Researcher: The target is a halobacterial output domain-containing protein, possibly just one domain of it: MSMRVIDAIAAELDIDPLELDTPLFEVINPEALDRLFRDDVDCTVSFAYDDYEVTVSNDGTVTVDGSTYRP

The starting design is this nanobody, numbered sequentially along its chain: QVQLQESGGGLVQAGGSLRLSCAASGSDDVESEEGWYRQAPGKEREFVAGIDDDGEIKYADSVKGRFTISRDNAKNTVYLQMNSLKPEDTAVYYCAVALFFPLPGSPHGPVIIHYWGQGTQVTVSS

Folding the sequences together gives this model.
Amino acid sequence: MSMRVIDAIAAELDIDPLELDTPLFEVINPEALDRLFRDDVDCTVSFAYDDYEVTVSNDGTVTVDGSTYRP
Amino acid sequence: QVQLQESGGGLVQAGGSLRLSCAASGSDDVESEEGWYRQAPGKEREFVAGIDDDGEIKYADSVKGRFTISRDNAKNTVYLQMNSLKPEDTAVYYCAVALFFPLPGSPHGPVIIHYWGQGTQVTVSS
């Protein structure tokens, strides 16, 4: 899950994931995010990454400021 | 983790009433908001009603005056009383709990986790 979030943010910014200025772990715990979505619980996680609103769903769909990135 | 179970859906004629119930467990100790969302076929899930830890209540404009949310904290149960139902209210109704995890010292605001129930069908016939 956390890699999909990184890839979606990078795609929205049209840059290489390695060029992201803010590490994901400064905003949300990546291991906790991955563990949450392994528990077969229907949930949605929302957080801000810099000026972007990120939403992550159980099916692996990520939204970044309204742009949808599907698995 | 939070577990949610909805009940009380069904088929009702326009102008009728239904009461939805949602039993919630596992949500102690964190700032939370409990509420109801709905999703009609071919539409996105939309907010209906919510109640926070302070008891502050919010409604979508489309249901104000017709729907009433309430909470029984002793039973960990949230209710949605739906009156004056219209065919436009036909949807799957989802109980939801939002947990807010603040990020101290950060300008980013909280991490929000919405937990969703499996949904209960409400069908309003004309």
């Amino acid at each position: 899950m956390s890699m999909r979030v990184i890839d979606a943010i990078a795609a929205e910014l049209d840059i290489d994931p390695l060029e992201l200025d803010t590490p994901l772990f400064e905003v949300i715990n990546p291991e906790a995010l991955d563990r949450l979505f392994r528990d077969d619980v229907d949930c949605t996680v929302s957080f801000a990454y810099d000026d972007y609103e990120v939403t992550v769903s159980n099916d692996g769909t990520v939204t970044v400021d309204g742009s949808t990135y599907r698995p | 983790q939070v577990q949610l179970q909805e009940s009380g859906g069904g088929l009702v004629q326009a102008g009728g009433s239904l009461r939805l119930s949602c039993a919630a467990s596992g949500s102690d100790d964190v700032e939370s908001e409990e509420g109801w969302y709905r999703q009609a076929p071919g539409k996105e899930r939309e907010f209906v009603a919510g109640i926070d830890d302070d008891g502050e209540i919010k409604y979508a404009d489309s249901v104000k005056g017709r729907f009433t949310i309430s909470r029984d904290n002793a039973k960990n149960t949230v209710y949605l009383q739906m009156n004056s139902l219209k065919p436009e209210d036909t949807a799957v109704y989802y109980c939801a709990v939002a947990l807010f995890f603040p990020l101290p010292g950060s300008p980013h605001g909280p991490v929000i986790i919405h937990y969703w129930g499996q949904g209960t069908q409400v069908t309003v016939s004309s």

How does it sit?

Modeller: Structures and binding effects here are all computed predictions, not measurements. The binder's CDR3 runs alongside a target strand. Binder residues Ile112, His114 and framework Trp116 form backbone hydrogen bonds with target Ser46, Thr44 and Asp42, respectively. Trp116 also packs against target Asp42 and Cys43 and hydrogen-bonds to Thr44. The binder's Val111 rests on target Ile28, its Ile113 on Leu36 and Val45, and its Tyr115 on Val41 and Cys43.

Researcher: Can you tell me whether the binder changes Ile112→Asn and His114→Gln damage the interface?

Modeller: Yes, predicted binding suffers. Both positions pair with the target strand, and the variant has no reliable placement. Backbone bonds need no particular side chain, but asparagine favours strands less than isoleucine, which may contribute.

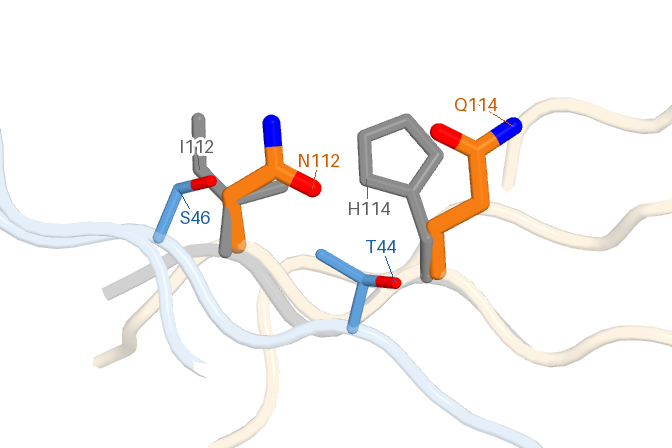
Ile112→Asn and His114→Gln by target Thr44 and Ser46, with old side chains gray, new ones orange and target residues blue. These views use one predicted model apiece and draw its polar contacts as dashes; only those that persist from model to model count as bonds in the text.

Researcher: Ile112→Gln with His114→Gln would impair recognition. True?

Modeller: True, predicted recognition is impaired, again without a dependable pose. Both designs put a polar amide at 112 and remove His114, so either change could be responsible. The starting design remains the template.

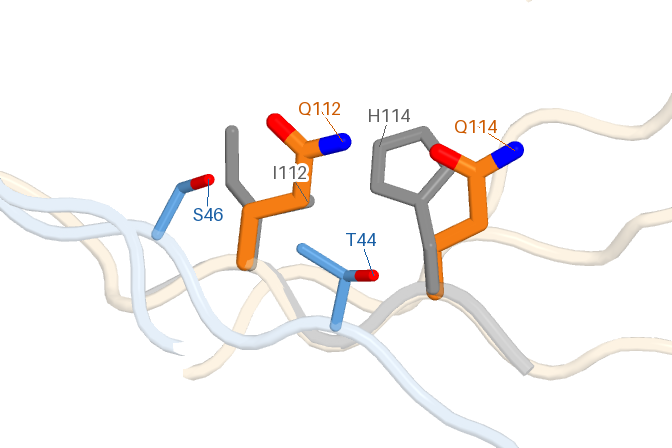
Ile112→Gln and His114→Gln by target Thr44 and Ser46.

Researcher: Suppose I order Pro110→Val with Tyr115→Phe. Better or worse than the template?

Modeller: Neither; predicted binding is about the same, so the template stays. Position 110 still only grazes target Ser46 and Phe47. Phe115 keeps target Val41 and Cys43 and adds Leu36, while binder Leu103 settles against target Val27. The tyrosine hydroxyl seems dispensable.

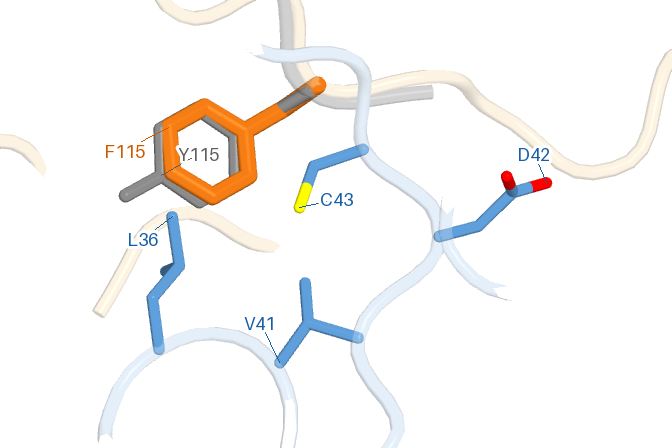
Tyr115→Phe by target Leu36, Val41, Asp42 and Cys43.

Researcher: State whether Ile112→Val with Tyr115→Ser is favourable.

Modeller: Strongly unfavourable, by prediction, with no convincing pose. Valine preserves the branched, strand-friendly character at 112, so I suspect the serine, which is too small and polar to cover target Val41 and Cys43.

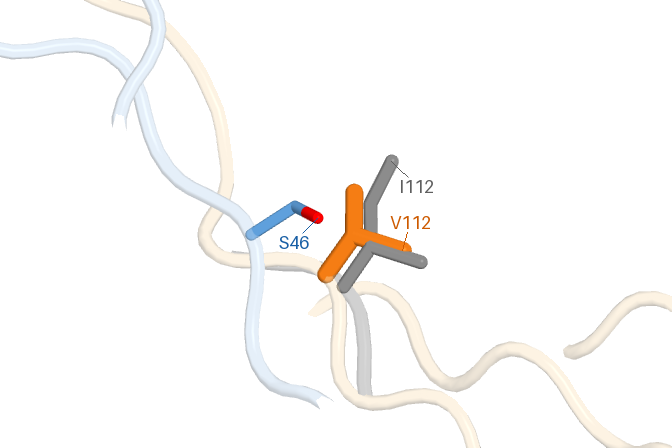
Ile112→Val by target Ser46.

Researcher: Do Leu103→Ile and Tyr115→Arg make a weaker binder?

Modeller: Yes, predicted to be weaker, and its position on the target is unresolved. Binder Leu103 only brushes target Val27, so the likelier cause is replacing the ring at 115 with a charge on a nonpolar patch.

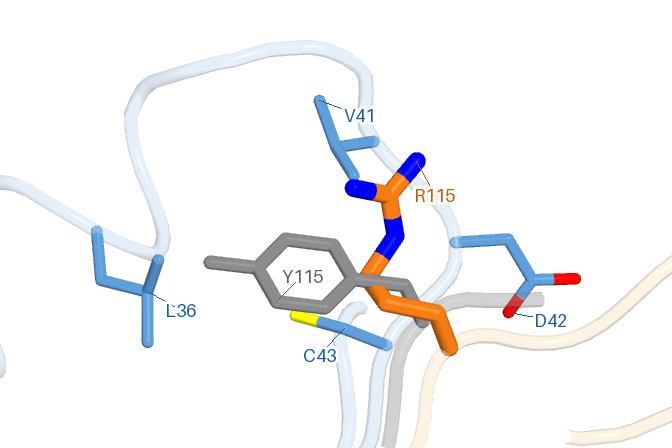
Tyr115→Arg by target Leu36, Val41, Asp42 and Cys43.

Researcher: Would Leu103→Val with Gly109→Asn damage the interface?

Modeller: No, it likely benefits binding, and this becomes the template. Val103 lightly touches target Glu26 and Val27. Asn109 packs on target Ala48, where glycine made no lasting contact. That may extend the grip along the strand, though neither change is isolated.

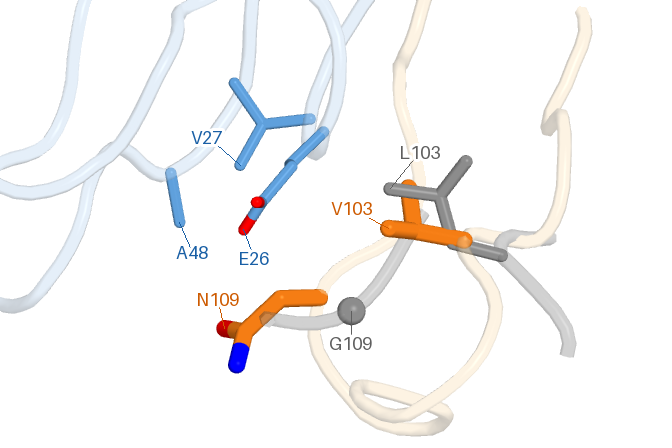
Leu103→Val and Gly109→Asn by target Glu26, Val27 and Ala48.

Researcher: Ser106→Arg, Ile112→Val and Tyr115→Trp together would impair recognition. True?

Modeller: Not true; predicted recognition improves, and all three carry forward. Ser106 had no stable contact, whereas Arg106 forms a salt bridge with target Glu26 and packs on Val27. Val112 keeps its backbone bond. Trp115 covers target Leu36, Val41 and Cys43, as tyrosine did in the preceding template, while binder Ile113 loses its packing on Leu36. The charge pair is a plausible contributor, but the credit cannot be divided.

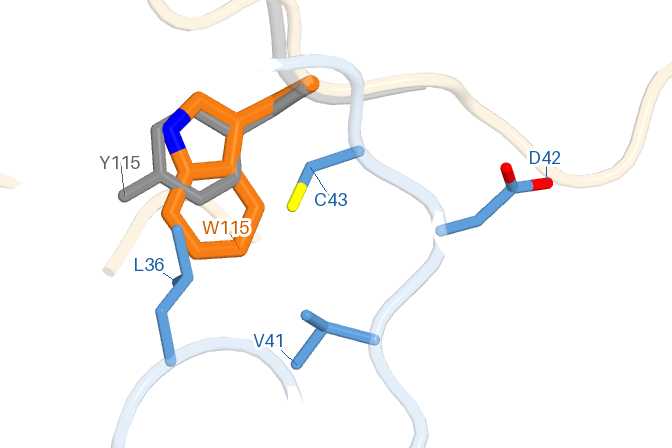
Tyr115→Trp by target Leu36, Val41, Asp42 and Cys43.

Researcher: What if I order Val112→Asn, Ile113→Leu and Trp115→Val: better or worse?

Modeller: Much worse; predicted binding drops sharply, and no pose is trustworthy. Two strand-favouring residues go, and valine probably cannot span the target patch that tryptophan covered.

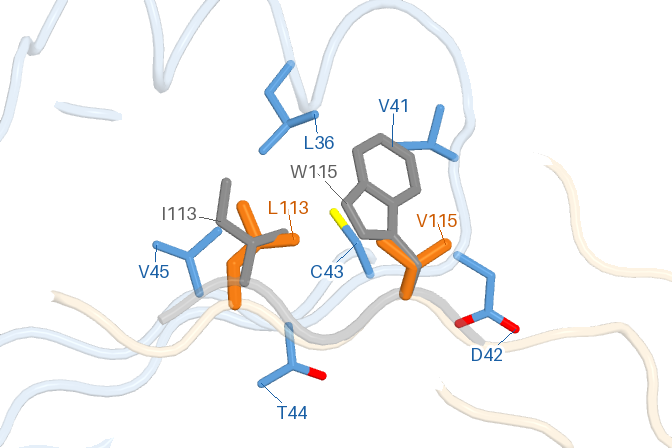
Trp115→Val and Ile113→Leu, overlaid on the earlier pose, by target Leu36, Val41, Cys43 and Val45.

Researcher: Is Asn109→Met with Val111→Tyr favourable or unfavourable?

Modeller: Strongly unfavourable in the prediction. Met109 merely skims target Ala48, where asparagine packed. Tyr111 keeps target Ile28 and adds Phe47. These modest shifts don't explain so large a loss.

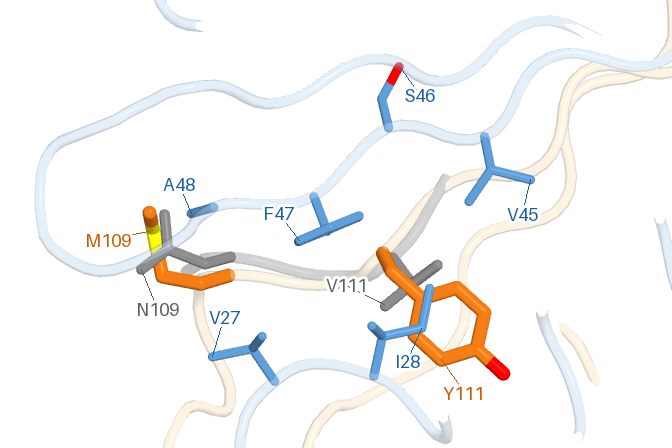
Val111→Tyr and Asn109→Met by target Ile28, Phe47 and Ala48.

Researcher: I wonder whether Arg106→His with Asn109→Ile weakens the binder.

Modeller: Yes, it is predicted to be weaker. Ile109 still packs on target Ala48, but His106 loses both the Glu26 salt bridge and the Val27 contact. Histidine is shorter and mostly uncharged, which probably matters.

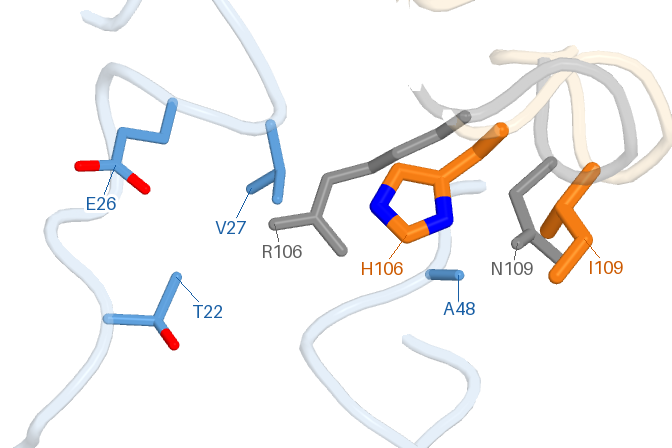
Arg106→His and Asn109→Ile by target Glu26, Val27 and Ala48.

Researcher: Do Arg106→Tyr, Ile113→Tyr and Trp115→Leu damage the interface?

Modeller: Yes, binding likely suffers badly, with no settled placement. The design removes the charge facing target Glu26 and the ring covering Leu36, Val41 and Cys43, and adds bulk at binder position 113. Any of these could contribute.

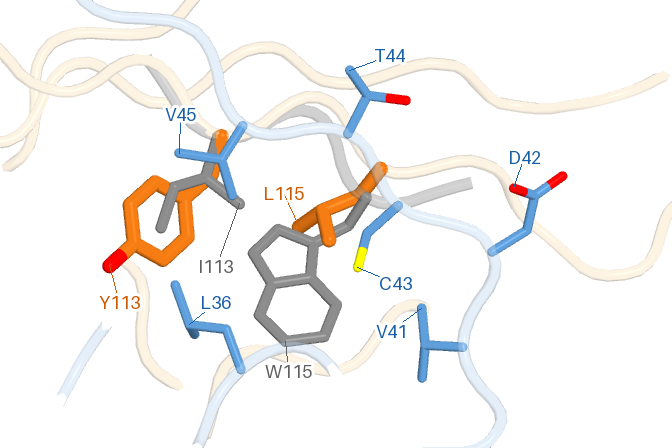
Ile113→Tyr and Trp115→Leu by target Leu36, Val41, Cys43 and Val45.

Researcher: Val111→Glu with His114→Asn would impair recognition. True?

Modeller: True, severely so in the prediction, and the pose is uncertain. Glutamate would bring a charge to nonpolar target Ile28, and asparagine may support the strand pairing with Thr44 less well.

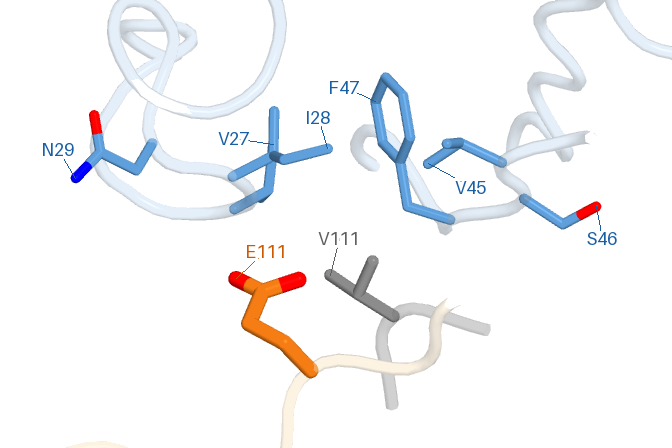
Val111→Glu, overlaid on the earlier pose, by target Val27, Ile28 and Phe47.

Researcher: Would an order with Arg106→Asn, Val111→Tyr and Ile113→Met bind better or worse?

Modeller: Worse; predicted binding drops. Tyr111 reaches beyond target Ile28 to Asn29, Ala32 and Phe47, and Met113 packs on Ala32 and Val45. However, Asn106 only grazes target Glu26, and binder Trp115 loses target Leu36. The added packing apparently fails to compensate.

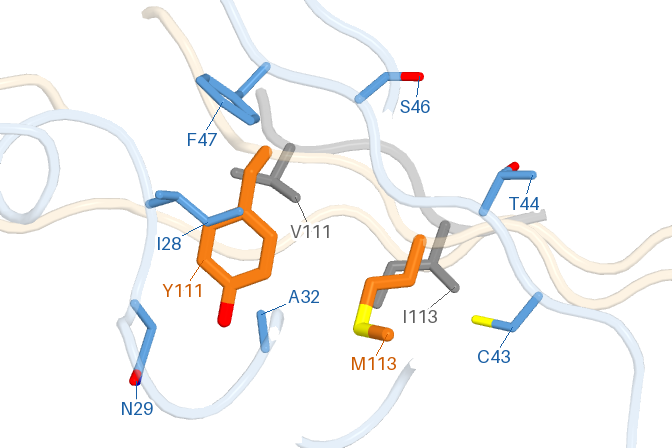
Val111→Tyr and Ile113→Met by target Ile28, Asn29, Ala32 and Phe47.

Researcher: State whether Asn109→Ser with Val112→Ile is favourable.

Modeller: It looks neutral in the prediction, so the template stays. Ser109 touches target Ala48 more lightly, and Ile112 keeps the backbone bond to Ser46. Either branched residue seems to suit 112.

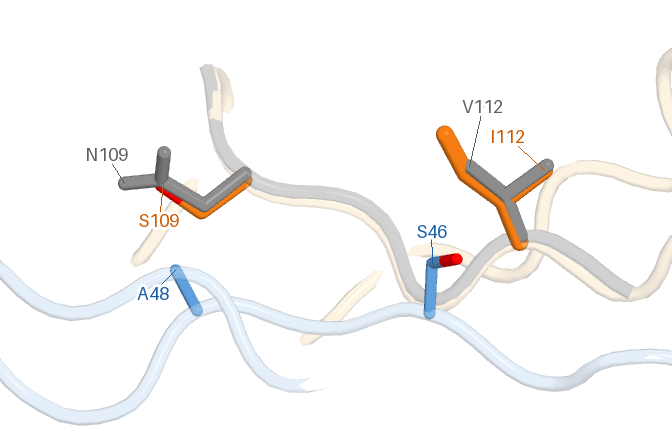
Val112→Ile and Asn109→Ser by target Ser46 and Ala48.

Researcher: Might Asn109→Thr with Ile113→Asp make a weaker binder?

Modeller: Yes, far weaker by prediction, with no credible pose. Binder Ile113 makes only light contacts, but it faces target Leu36 and Val45, where burying a carboxylate would probably be costly. The threonine's share is unknown.

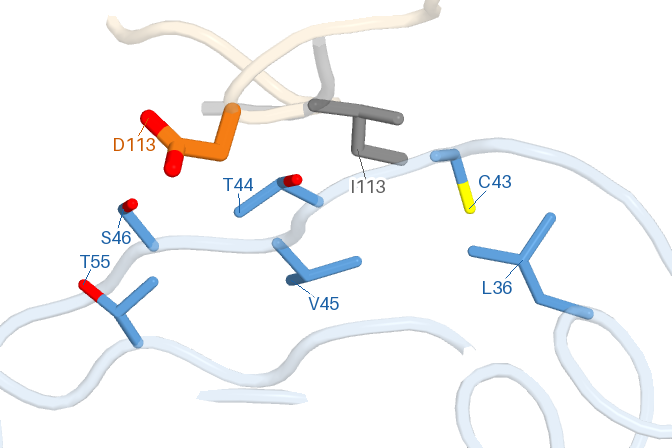
Ile113→Asp, overlaid on the earlier pose, by target Leu36, Cys43 and Val45.

Researcher: Does Arg106→Gly with Trp115→Phe damage the interface?

Modeller: Yes, binding likely suffers. Phe115 retains target Leu36, Val41 and Cys43, and binder Ile113 regains Leu36. Gly106 loses target Glu26 and Val27, making the missing arginine the likelier cause.

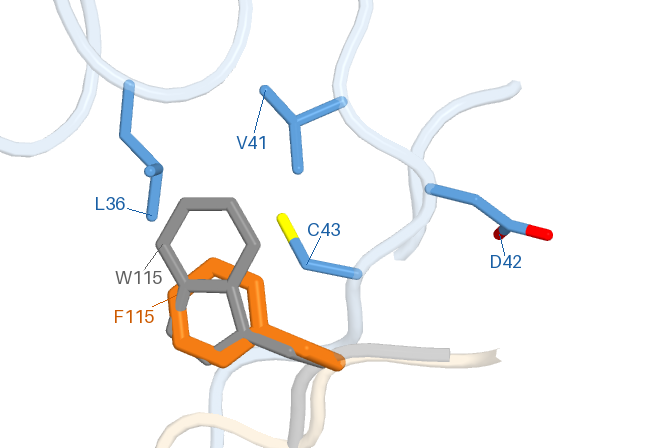
Trp115→Phe by target Leu36, Val41, Asp42 and Cys43.

Researcher: Ile113→Tyr with His114→Ser would impair recognition. True?

Modeller: True, predicted recognition falls steeply. Ser114 keeps the backbone bond to target Thr44. Tyr113 packs on target Leu36, but binder Trp115 loses that contact, and Trp116 loses its Cys43 packing and Thr44 hydrogen bond. The larger ring may crowd its neighbours off the target.

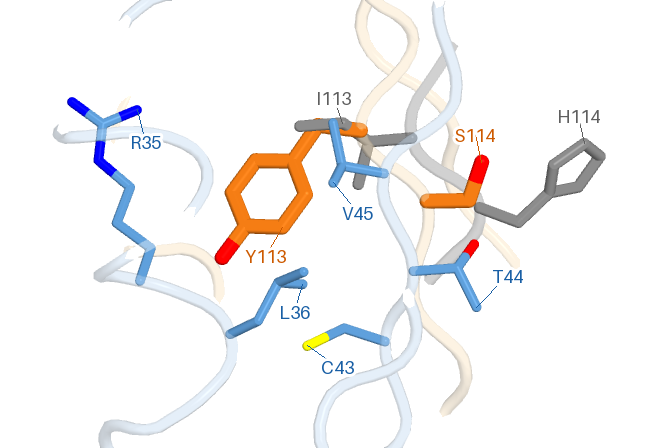
Ile113→Tyr and His114→Ser by target Arg35, Leu36, Cys43 and Thr44.

Researcher: If I order Asn109→Met, Val112→Tyr and His114→Trp, is that better or worse?

Modeller: Far worse in predicted binding, and the binder finds no clear placement. Large rings at both strand-pairing positions may disturb the fit opposite target Ser46 and Thr44, although Met109 also appeared in an earlier steep loss.

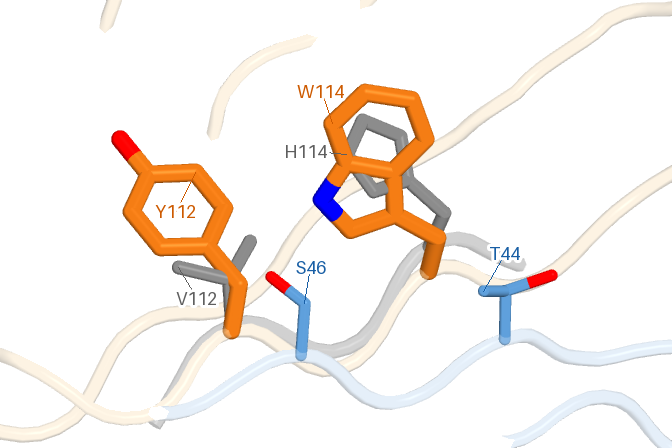
His114→Trp and Val112→Tyr by target Thr44 and Ser46.

Researcher: Is Asp28→Phe in the binder's CDR1, with Lys58→Arg in its CDR2, favourable or unfavourable?

Modeller: Favourable, by prediction, and both are kept. Neither position makes a sustained target contact before or after, so the contacts don't explain the gain.

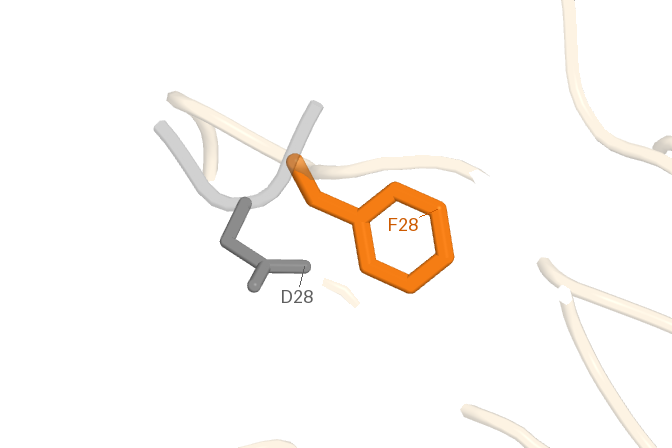
Binder Asp28→Phe, with no target residue near enough to draw.

Researcher: Which design is best overall?

Modeller: That last one, predicted to bind far better than the start, with moderate confidence in its interface. It carries Asp28→Phe, Lys58→Arg, Leu103→Val, Ser106→Arg, Gly109→Asn, Ile112→Val and Tyr115→Trp.

Its sequence is: QVQLQESGGGLVQAGGSLRLSCAASGSFDVESEEGWYRQAPGKEREFVAGIDDDGEIRYADSVKGRFTISRDNAKNTVYLQMNSLKPEDTAVYYCAVALFFPVPGRPHNPVVIHWWGQGTQVTVSS

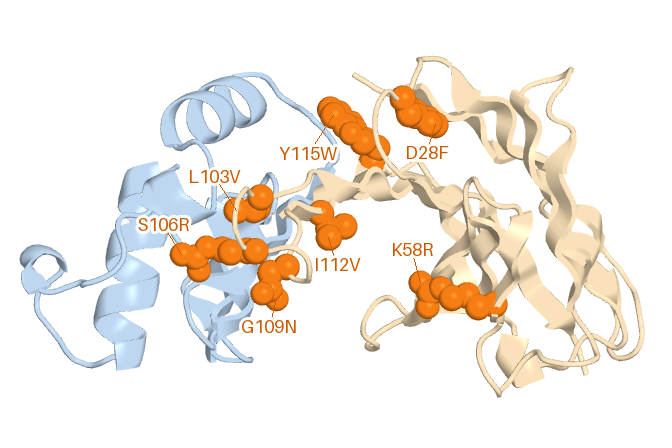
The final complex, with target pale blue, binder pale orange and side chains that differ from the start as orange spheres.

Researcher: What does this target want from a binder?

Modeller: The predictions favour a strand paired with target Ser46, Thr44 and Asp42, using binder valine or isoleucine at 112, histidine at 114 and tryptophan at 116. They favour an aromatic ring at binder 115 over target Leu36, Val41 and Cys43, and compact nonpolar residues at 111 and 113 against target Ile28 and Val45. Arginine suits binder 106, opposite target Glu26, and asparagine or serine suits 109, beside target Ala48.

They disfavour charges on the nonpolar patches, tyrosine at binder 111 to 113, amides at 112, and losing Arg106, His114 or the ring at 115. Because every design combines changes, each single-position preference remains an inference.